Engineer: The surface to cover lies on the transcriptional activator HlyU from Maritalea, across several strands, their neighbouring loops and the edge of a helix. The binder is a 73-residue minibinder.

Target sequence: MSFFKKLFGGGDKAESGPKILGETTVEGLRIVAIEMRAGQEYQLCGRIERTHENGDMDAVQFIRADKLTSADMAEKATLAKGEQIIRERGKTLFDGGENV

Starting binder: SESEFLENILGFLEFYAENHPEAKEVVEKLKGLSSAKEWVEVIKEAVEKFENESTKEMFNSIVEILESMIASQ

This is the structural model for those sequences.
Amino acid sequence: MSFFKKLFGGGDKAESGPKILGETTVEGLRIVAIEMRAGQEYQLCGRIERTHENGDMDAVQFIRADKLTSADMAEKATLAKGEQIIRERGKTLFDGGENV
Amino acid sequence: SESEFLENILGFLEFYAENHPEAKEVVEKLKGLSSAKEWVEVIKEAVEKFENESTKEMFNSIVEILESMIASQ
Repeated sequence: MSFFKKLFGGGDKAESGPKILGETTVEGLRIVAIEMRAGQEYQLCGRIERTHENGDMDAVQFIRADKLTSADMAEKATLAKGEQIIRERGKTLFDGGENV
Repeated sequence: SESEFLENILGFLEFYAENHPEAKEVVEKLKGLSSAKEWVEVIKEAVEKFENESTKEMFNSIVEILESMIASQ
């Protein structure tokens, strides 16, 4: 099995997820700050998850060009952006599966 | 490193493309490329063809990220 397949392809479900800087819950939705390094800085990068009672999960991802100089700042900025997205999109956040 | 960063972005984009079909073609093209400059050229061309505004916004954010990395080299 090739290293490339594990890193970019069908292996990511089974191997390891992205490194997580932190998480929070807002209005029952989980916001996850994802580590996305750019040299010595961090991109604003995250995910918003909704878990249904039956265990099914919806997720949307977001990334922005903003760069933060530390992991702590990246976590805080990403969680704040996720909360902003939840407030702006509200009930439509997961309806399209395309727009965040 | 540039290569490591592009690998991370590719993983992000592969997950994105699972839910955004018009992105699938460009993500497949990016898999064959090894430089940020090549990525920028391919993405800019693909963005002109996207119909979904949120897809355009997401890939334009990727371009900004890559251009910033290129400028810092």

Analyst: All structures and outcomes here are computed rather than measured, so real binding may differ.

Engineer: True or false: changing binder glutamate 64 to valine in helix 4 and phenylalanine 12 to glycine in helix 1 weakens binding.

Analyst: True, predicted binding is weaker. Neither this design nor the start has a reliable placement on the target, so contacts cannot say why.

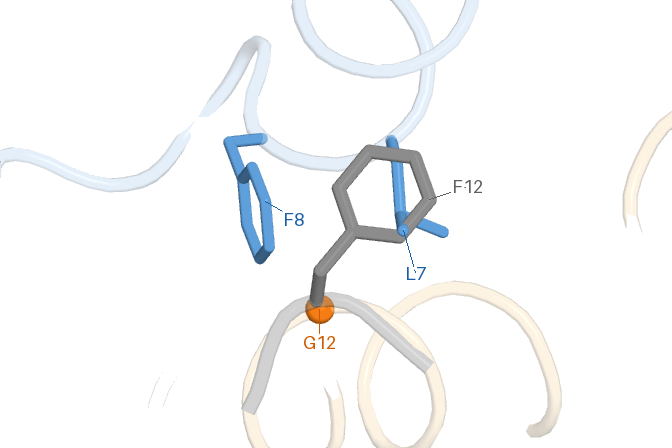
Phenylalanine 12 to glycine near target Leu7 and Phe8, with the old binder overlaid on the new pose (old side chain gray, new orange, target blue). Here and below, any dashes link polar atoms that lie close in one sampled model; some don't hold up in repeat predictions, and the text doesn't count them.

Engineer: How would a design with phenylalanine 5 to tryptophan and glutamate 14 to aspartate, both in helix 1, fare?

Analyst: Likely worse than the start. One ring grows and one acid shortens, but placement remains too uncertain to explain the loss.

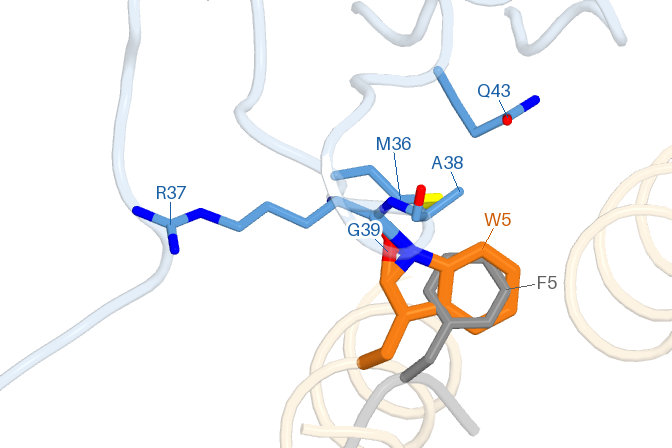
Phenylalanine 5 to tryptophan, near target Met36, Ala38 and Gln43.

Engineer: How would glutamate 14 to glutamine, with isoleucine 65 to leucine in helix 4, change engagement?

Analyst: They weaken predicted engagement, again with no dependable contacts to interpret. The start remains the running best.

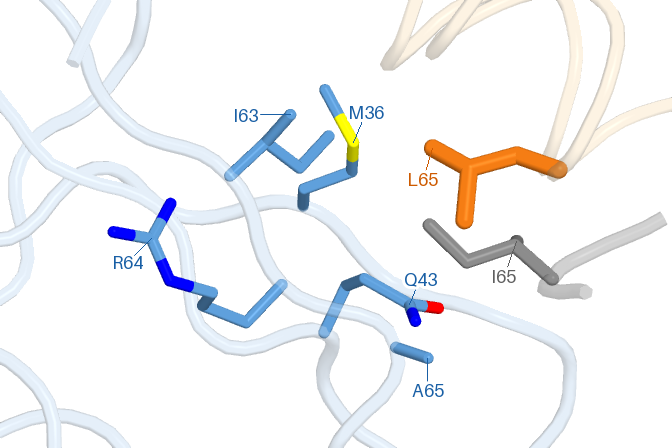
Isoleucine 65 to leucine, near target Ile63, Arg64 and Ala65.

Engineer: Is asparagine 19 to threonine, in helix 1, a downgrade?

Analyst: No, it is a large predicted upgrade and becomes the running best. The binder now takes a defined position, with Thr19 just grazing target Arg47, Met57 and Ala59. Such light contacts do not explain so large a gain.

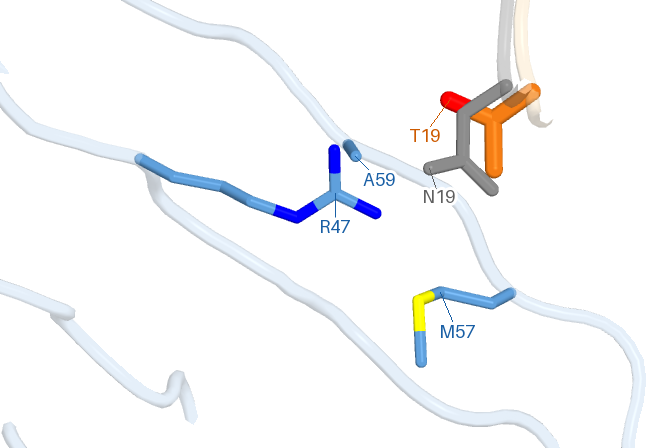
Asparagine 19 to threonine near target Arg47, Met57 and Ala59, with the old binder overlaid on the new pose.

Engineer: Gain, loss or neutral: glutamate 51 to threonine in a loop, with glutamate 57 to glutamine in helix 4?

Analyst: A large predicted loss. Binder Glu51 brushes target Gly96 and binder Glu57 forms a salt bridge with target Arg89, while neither replacement holds a contact. The binder shifts, gaining packing on target Gln61, Ile63 and Ala65 but losing some on Pro18, Ile34 and Arg47. Removing the charge pair may contribute, though the substitutions are not separated.

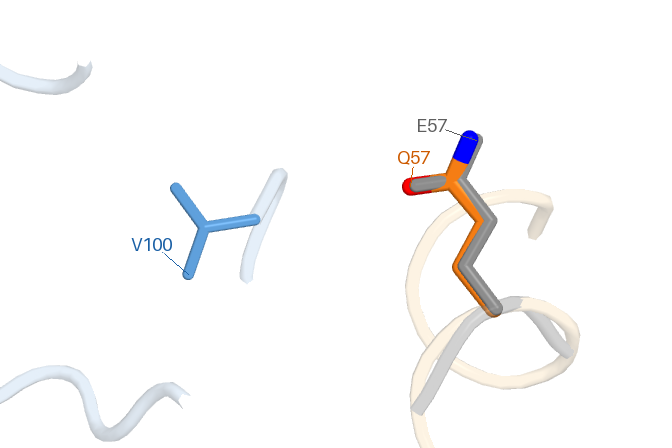
Glutamate 57 to glutamine and target Val100, with the old binder overlaid on the new pose.

Engineer: Explain what phenylalanine 15 to methionine and tyrosine 16 to methionine, in helix 1, do to binding.

Analyst: They greatly impair predicted binding. In the running best, binder Phe15 rests against target Pro18 and Arg47, while binder Tyr16 packs against target Gln61 and makes a backbone hydrogen bond to it. With both rings gone, the binder has no clear placement. Flexible methionines may be poor stand-ins for broad, rigid faces.

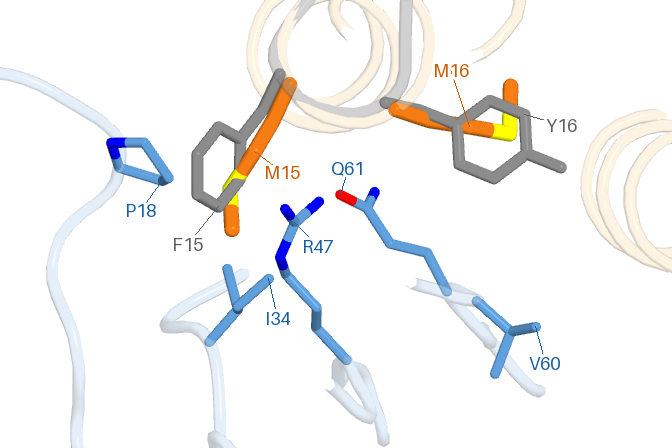
Phenylalanine 15 to methionine and tyrosine 16 to methionine, overlaid on the earlier pose near target Pro18, Arg47 and Gln61.

Engineer: True or false: phenylalanine 5 to tyrosine weakens binding.

Analyst: True, predicted binding is much weaker. Binder Phe5 lies against target Met36, Ala38 and Gln43. Tyrosine keeps the last two and hydrogen-bonds to Gln43, but leaves Met36. Binder Glu53 also loses its backbone hydrogen bond with target Gly96. The new polar contact apparently fails to repay those losses.

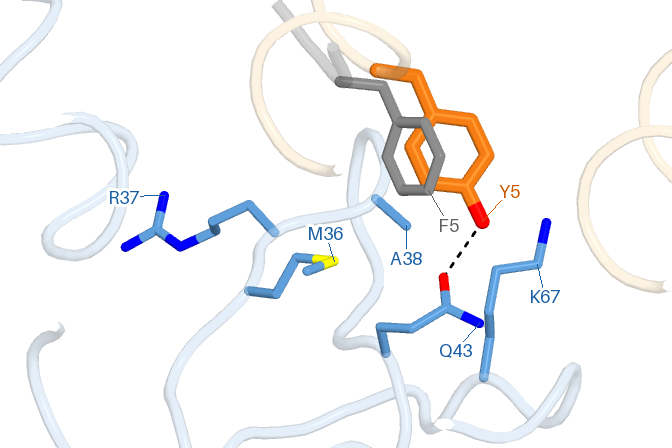
Phenylalanine 5 to tyrosine, near target Met36, Ala38 and Gln43.

Engineer: Were the binder to carry tyrosine 16 to methionine alone, how would it fare?

Analyst: Likely far worse than the running best. The packing and backbone hydrogen bond with target Gln61 dwindle to a glancing touch. Binder Phe5 and Asn8 also come off target Met36, and binder His20 off target Ala59, suggesting that the tyrosine helps seat the whole helix.

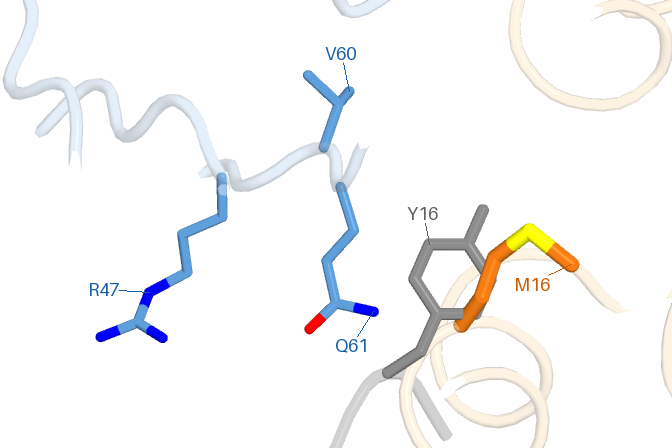
Tyrosine 16 to methionine, near target Arg47, Val60 and Gln61.

Engineer: How would asparagine 8 to glutamate and phenylalanine 12 to leucine, in helix 1, change engagement?

Analyst: They sharply weaken modelled engagement. Binder position 8 meets target Met36 either way. Binder Phe12 spans target Ile34, Met36, Cys45, Gln61 and Ile63, whereas leucine covers only Met36 and Cys45, keeping the backbone bond to Gln61. Binder Phe5 and Ile9 lose packing too. Leucine may be too small for this largely nonpolar patch, though the new charge could also matter.

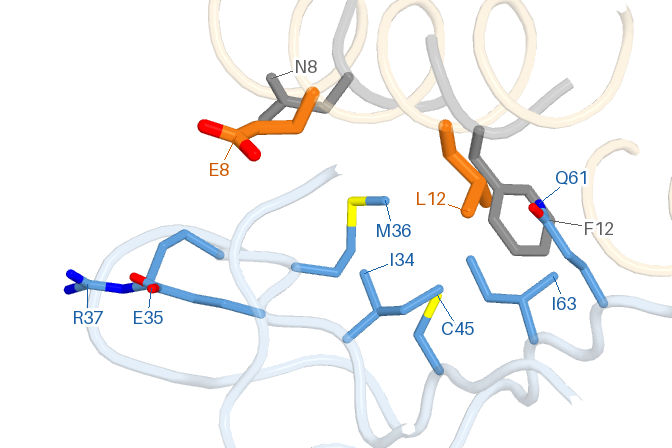
Phenylalanine 12 to leucine and asparagine 8 to glutamate, near target Ile34, Met36, Cys45 and Ile63.

Engineer: Should glycine 11 to glutamate in helix 1, with methionine 58 to leucine in helix 4, count as a downgrade?

Analyst: No, it is a predicted upgrade, and both carry forward. Binder Gly11 has no lasting contact, while glutamate reaches target Gly17 and Pro18. Binder Leu58 keeps methionine's packing against target Gln61 and adds Phe62. Either added contact could help, as could replacing glycine with a better helix former.

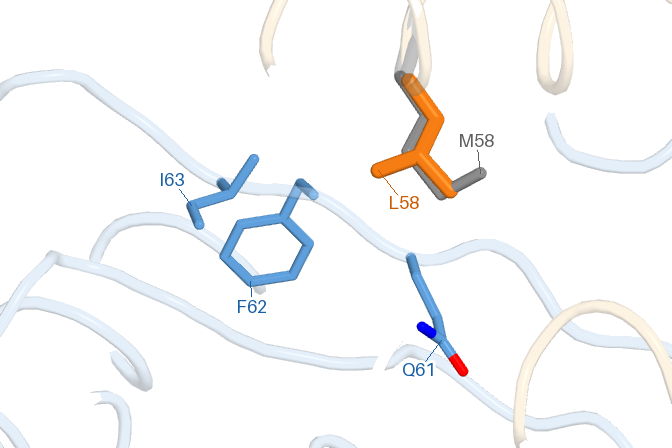
Methionine 58 to leucine, near target Gln61, Phe62 and Ile63.

Engineer: Label glutamate 57 to asparagine as gain, loss or neutral.

Analyst: A large predicted loss. The salt bridge to target Arg89 goes, and the binder's placement becomes uncertain. Both designs with a neutral amide here fare badly, which suggests that the negative charge matters, although asparagine also shortens the reach.

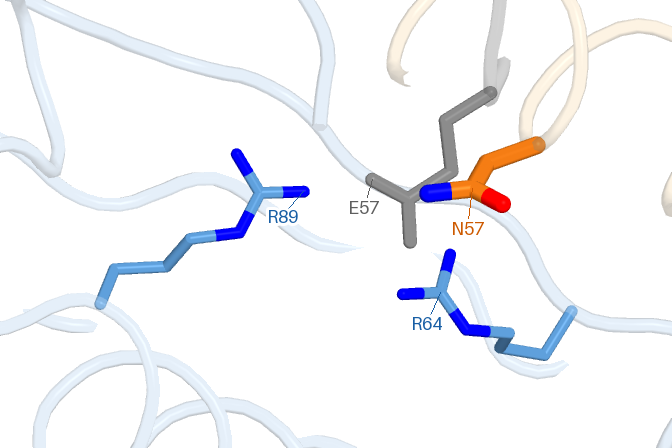
Glutamate 57 to asparagine, with target Arg64 and Arg89.

Engineer: What does phenylalanine 15 to methionine do by itself?

Analyst: It severely impairs predicted binding. Binder Phe15 lies against target Gly17, Pro18 and Arg47, and with methionine no reliable pose emerges. A flat aromatic face probably suits the proline ring and arginine side chain better than a thin, flexible chain does.

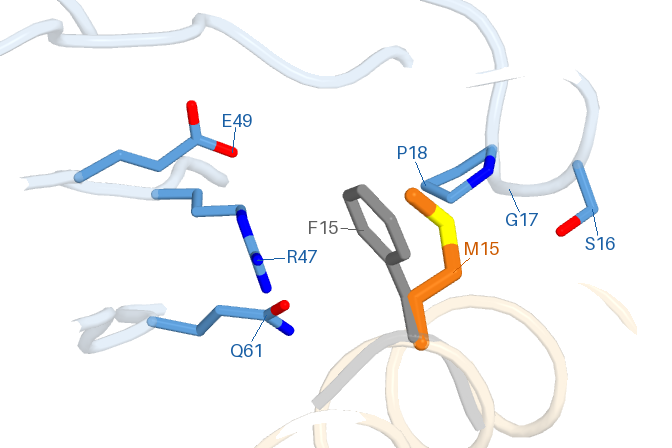
Phenylalanine 15 to methionine, overlaid on the earlier pose near target Gly17, Pro18 and Arg47.

Engineer: True or false: phenylalanine 5 to tyrosine, with serine 54 to asparagine in helix 4, weakens binding.

Analyst: False, predicted binding strengthens, and this design becomes the running best. Binder Ser54 only skims target Val60, Arg89 and Leu93. The longer asparagine packs against Val60 and hydrogen-bonds to Arg89 and the Leu93 backbone. Binder Tyr5 again leaves target Met36, keeps Ala38 and hydrogen-bonds to Gln43. Since tyrosine alone hurts the earlier design, Asn54 plausibly supplies the gain, but it is not isolated and the background differs.

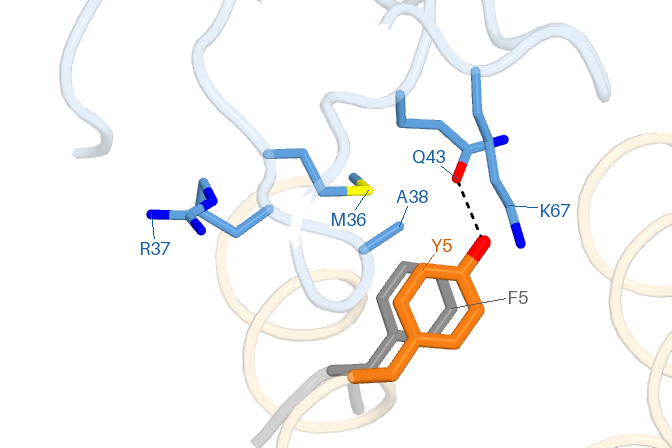
Phenylalanine 5 to tyrosine, beside target Met36, Ala38 and Gln43.

Engineer: How would a binder with asparagine 8 to leucine and asparagine 54 to leucine fare?

Analyst: Likely far worse, with no dependable placement. In the running best, binder Asn8 hydrogen-bonds to the backbone of target Arg37, and binder Asn54 to target Arg89 and Leu93. Leucine is similar in size, but its side chain cannot make those bonds, so polarity probably matters at one or both positions.

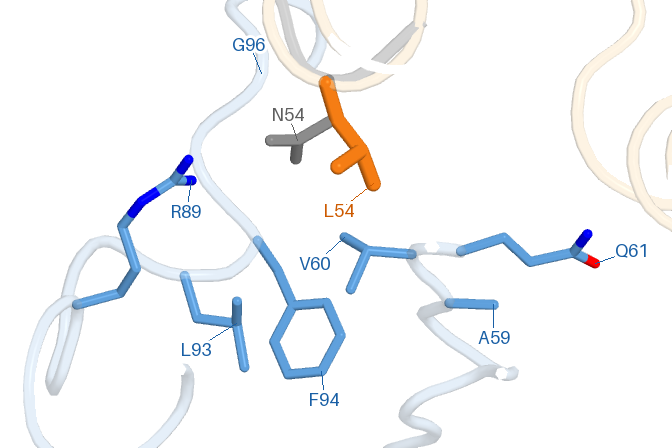
Asparagine 54 to leucine, overlaid on the earlier pose near target Val60, Arg89 and Leu93.

Engineer: How would tyrosine 5 to leucine and phenylalanine 15 to tryptophan change engagement?

Analyst: Predicted engagement is about the same, and neither is kept. Binder Leu5 trades target Ala38 and Gln43 for Met36, which binder Asn8 now also touches. Binder Trp15 meets target Pro18, Ile34 and Arg47, just as phenylalanine does. A larger ring seems tolerated, though opposing effects could cancel.

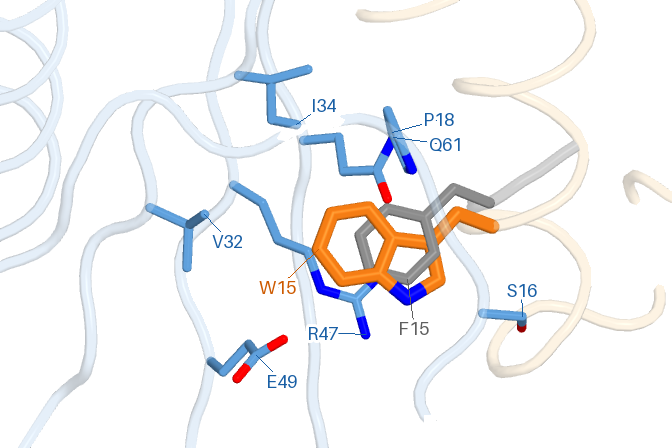
Phenylalanine 15 to tryptophan, near target Pro18, Ile34 and Arg47.

Engineer: Is glutamate 51 to tyrosine, with leucine 58 to lysine, a downgrade?

Analyst: Yes, a large predicted downgrade that leaves the pose unresolved. Binder Glu51 only brushes target Gly96, whereas binder Leu58 sits against target Gln61 and Phe62. Putting a charge into that packed position is a plausible cause, but the bulky tyrosine cannot be ruled out.

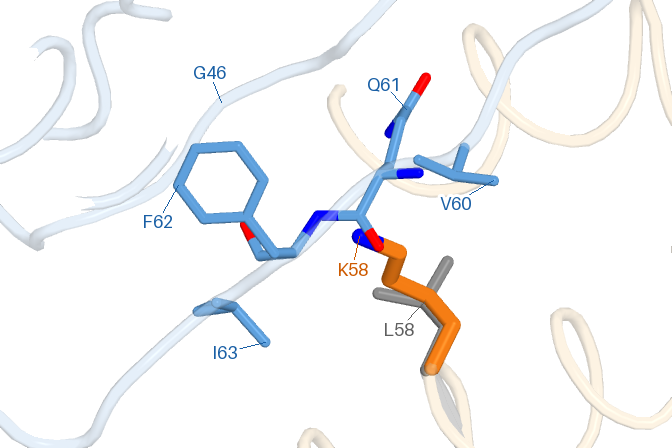
Leucine 58 to lysine, overlaid on the earlier pose near target Val60, Gln61 and Phe62.

Engineer: Is tyrosine 16 to histidine a gain, a loss or neutral?

Analyst: A large predicted loss. Histidine hardly reaches target Gln61, giving up tyrosine's packing and backbone hydrogen bond. Binder Phe15 gains target Gln61 but loses Pro18, and binder His20 loses its packing and hydrogen bond with target Ala59. A smaller, more polar ring apparently cannot do tyrosine's job.

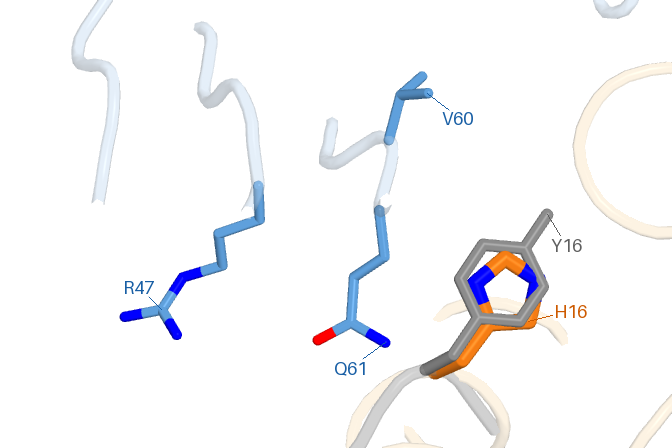
Tyrosine 16 to histidine, near target Arg47, Val60 and Gln61.

Engineer: Which design is best overall?

Analyst: The one combining asparagine 19 to threonine, glycine 11 to glutamate, methionine 58 to leucine, phenylalanine 5 to tyrosine and serine 54 to asparagine. It is predicted to bind far better than the start, with a confidently modelled interface.

Final binder: SESEYLENILEFLEFYAETHPEAKEVVEKLKGLSSAKEWVEVIKEAVEKFENENTKELFNSIVEILESMIASQ

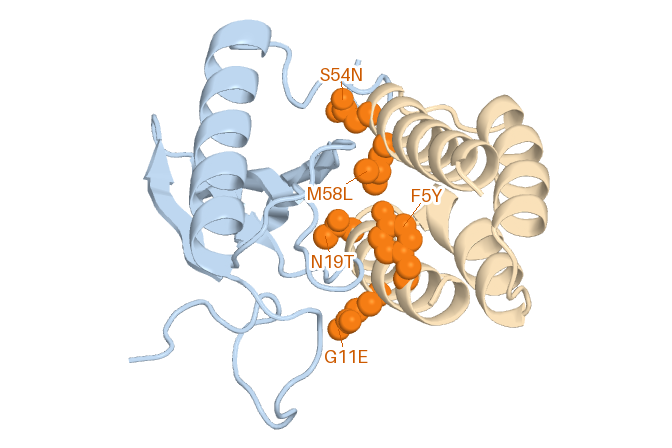
The final complex, with the target pale blue, the binder pale orange and side chains that differ from the start as orange spheres.

Engineer: What does this target want from a binder?

Analyst: On binder helix 1, the predictions favor large aromatic side chains: Phe12 over the target patch around Ile34, Met36 and Ile63, Phe15 or perhaps tryptophan against target Pro18 and Arg47, and Tyr16 on target Gln61. They strongly favor threonine over asparagine at binder position 19, for unclear reasons. Binder position 5 seems to depend on the accompanying substitutions.

On helix 4, they favor an acid at binder position 57 to pair with target Arg89. With support only from paired substitutions, they also favor nonpolar Leu58 against target Phe62 and hydrogen-bonding Asn54 beside target Arg89 and Leu93, along with binder Asn8 and Glu11 in helix 1.

They argue against shrinking or removing the binder's rings at 12, 15 and 16 and against neutralizing 57. More tentatively, they disfavor a positive charge at 58 and swapping the asparagines at 8 and 54 for nonpolar side chains.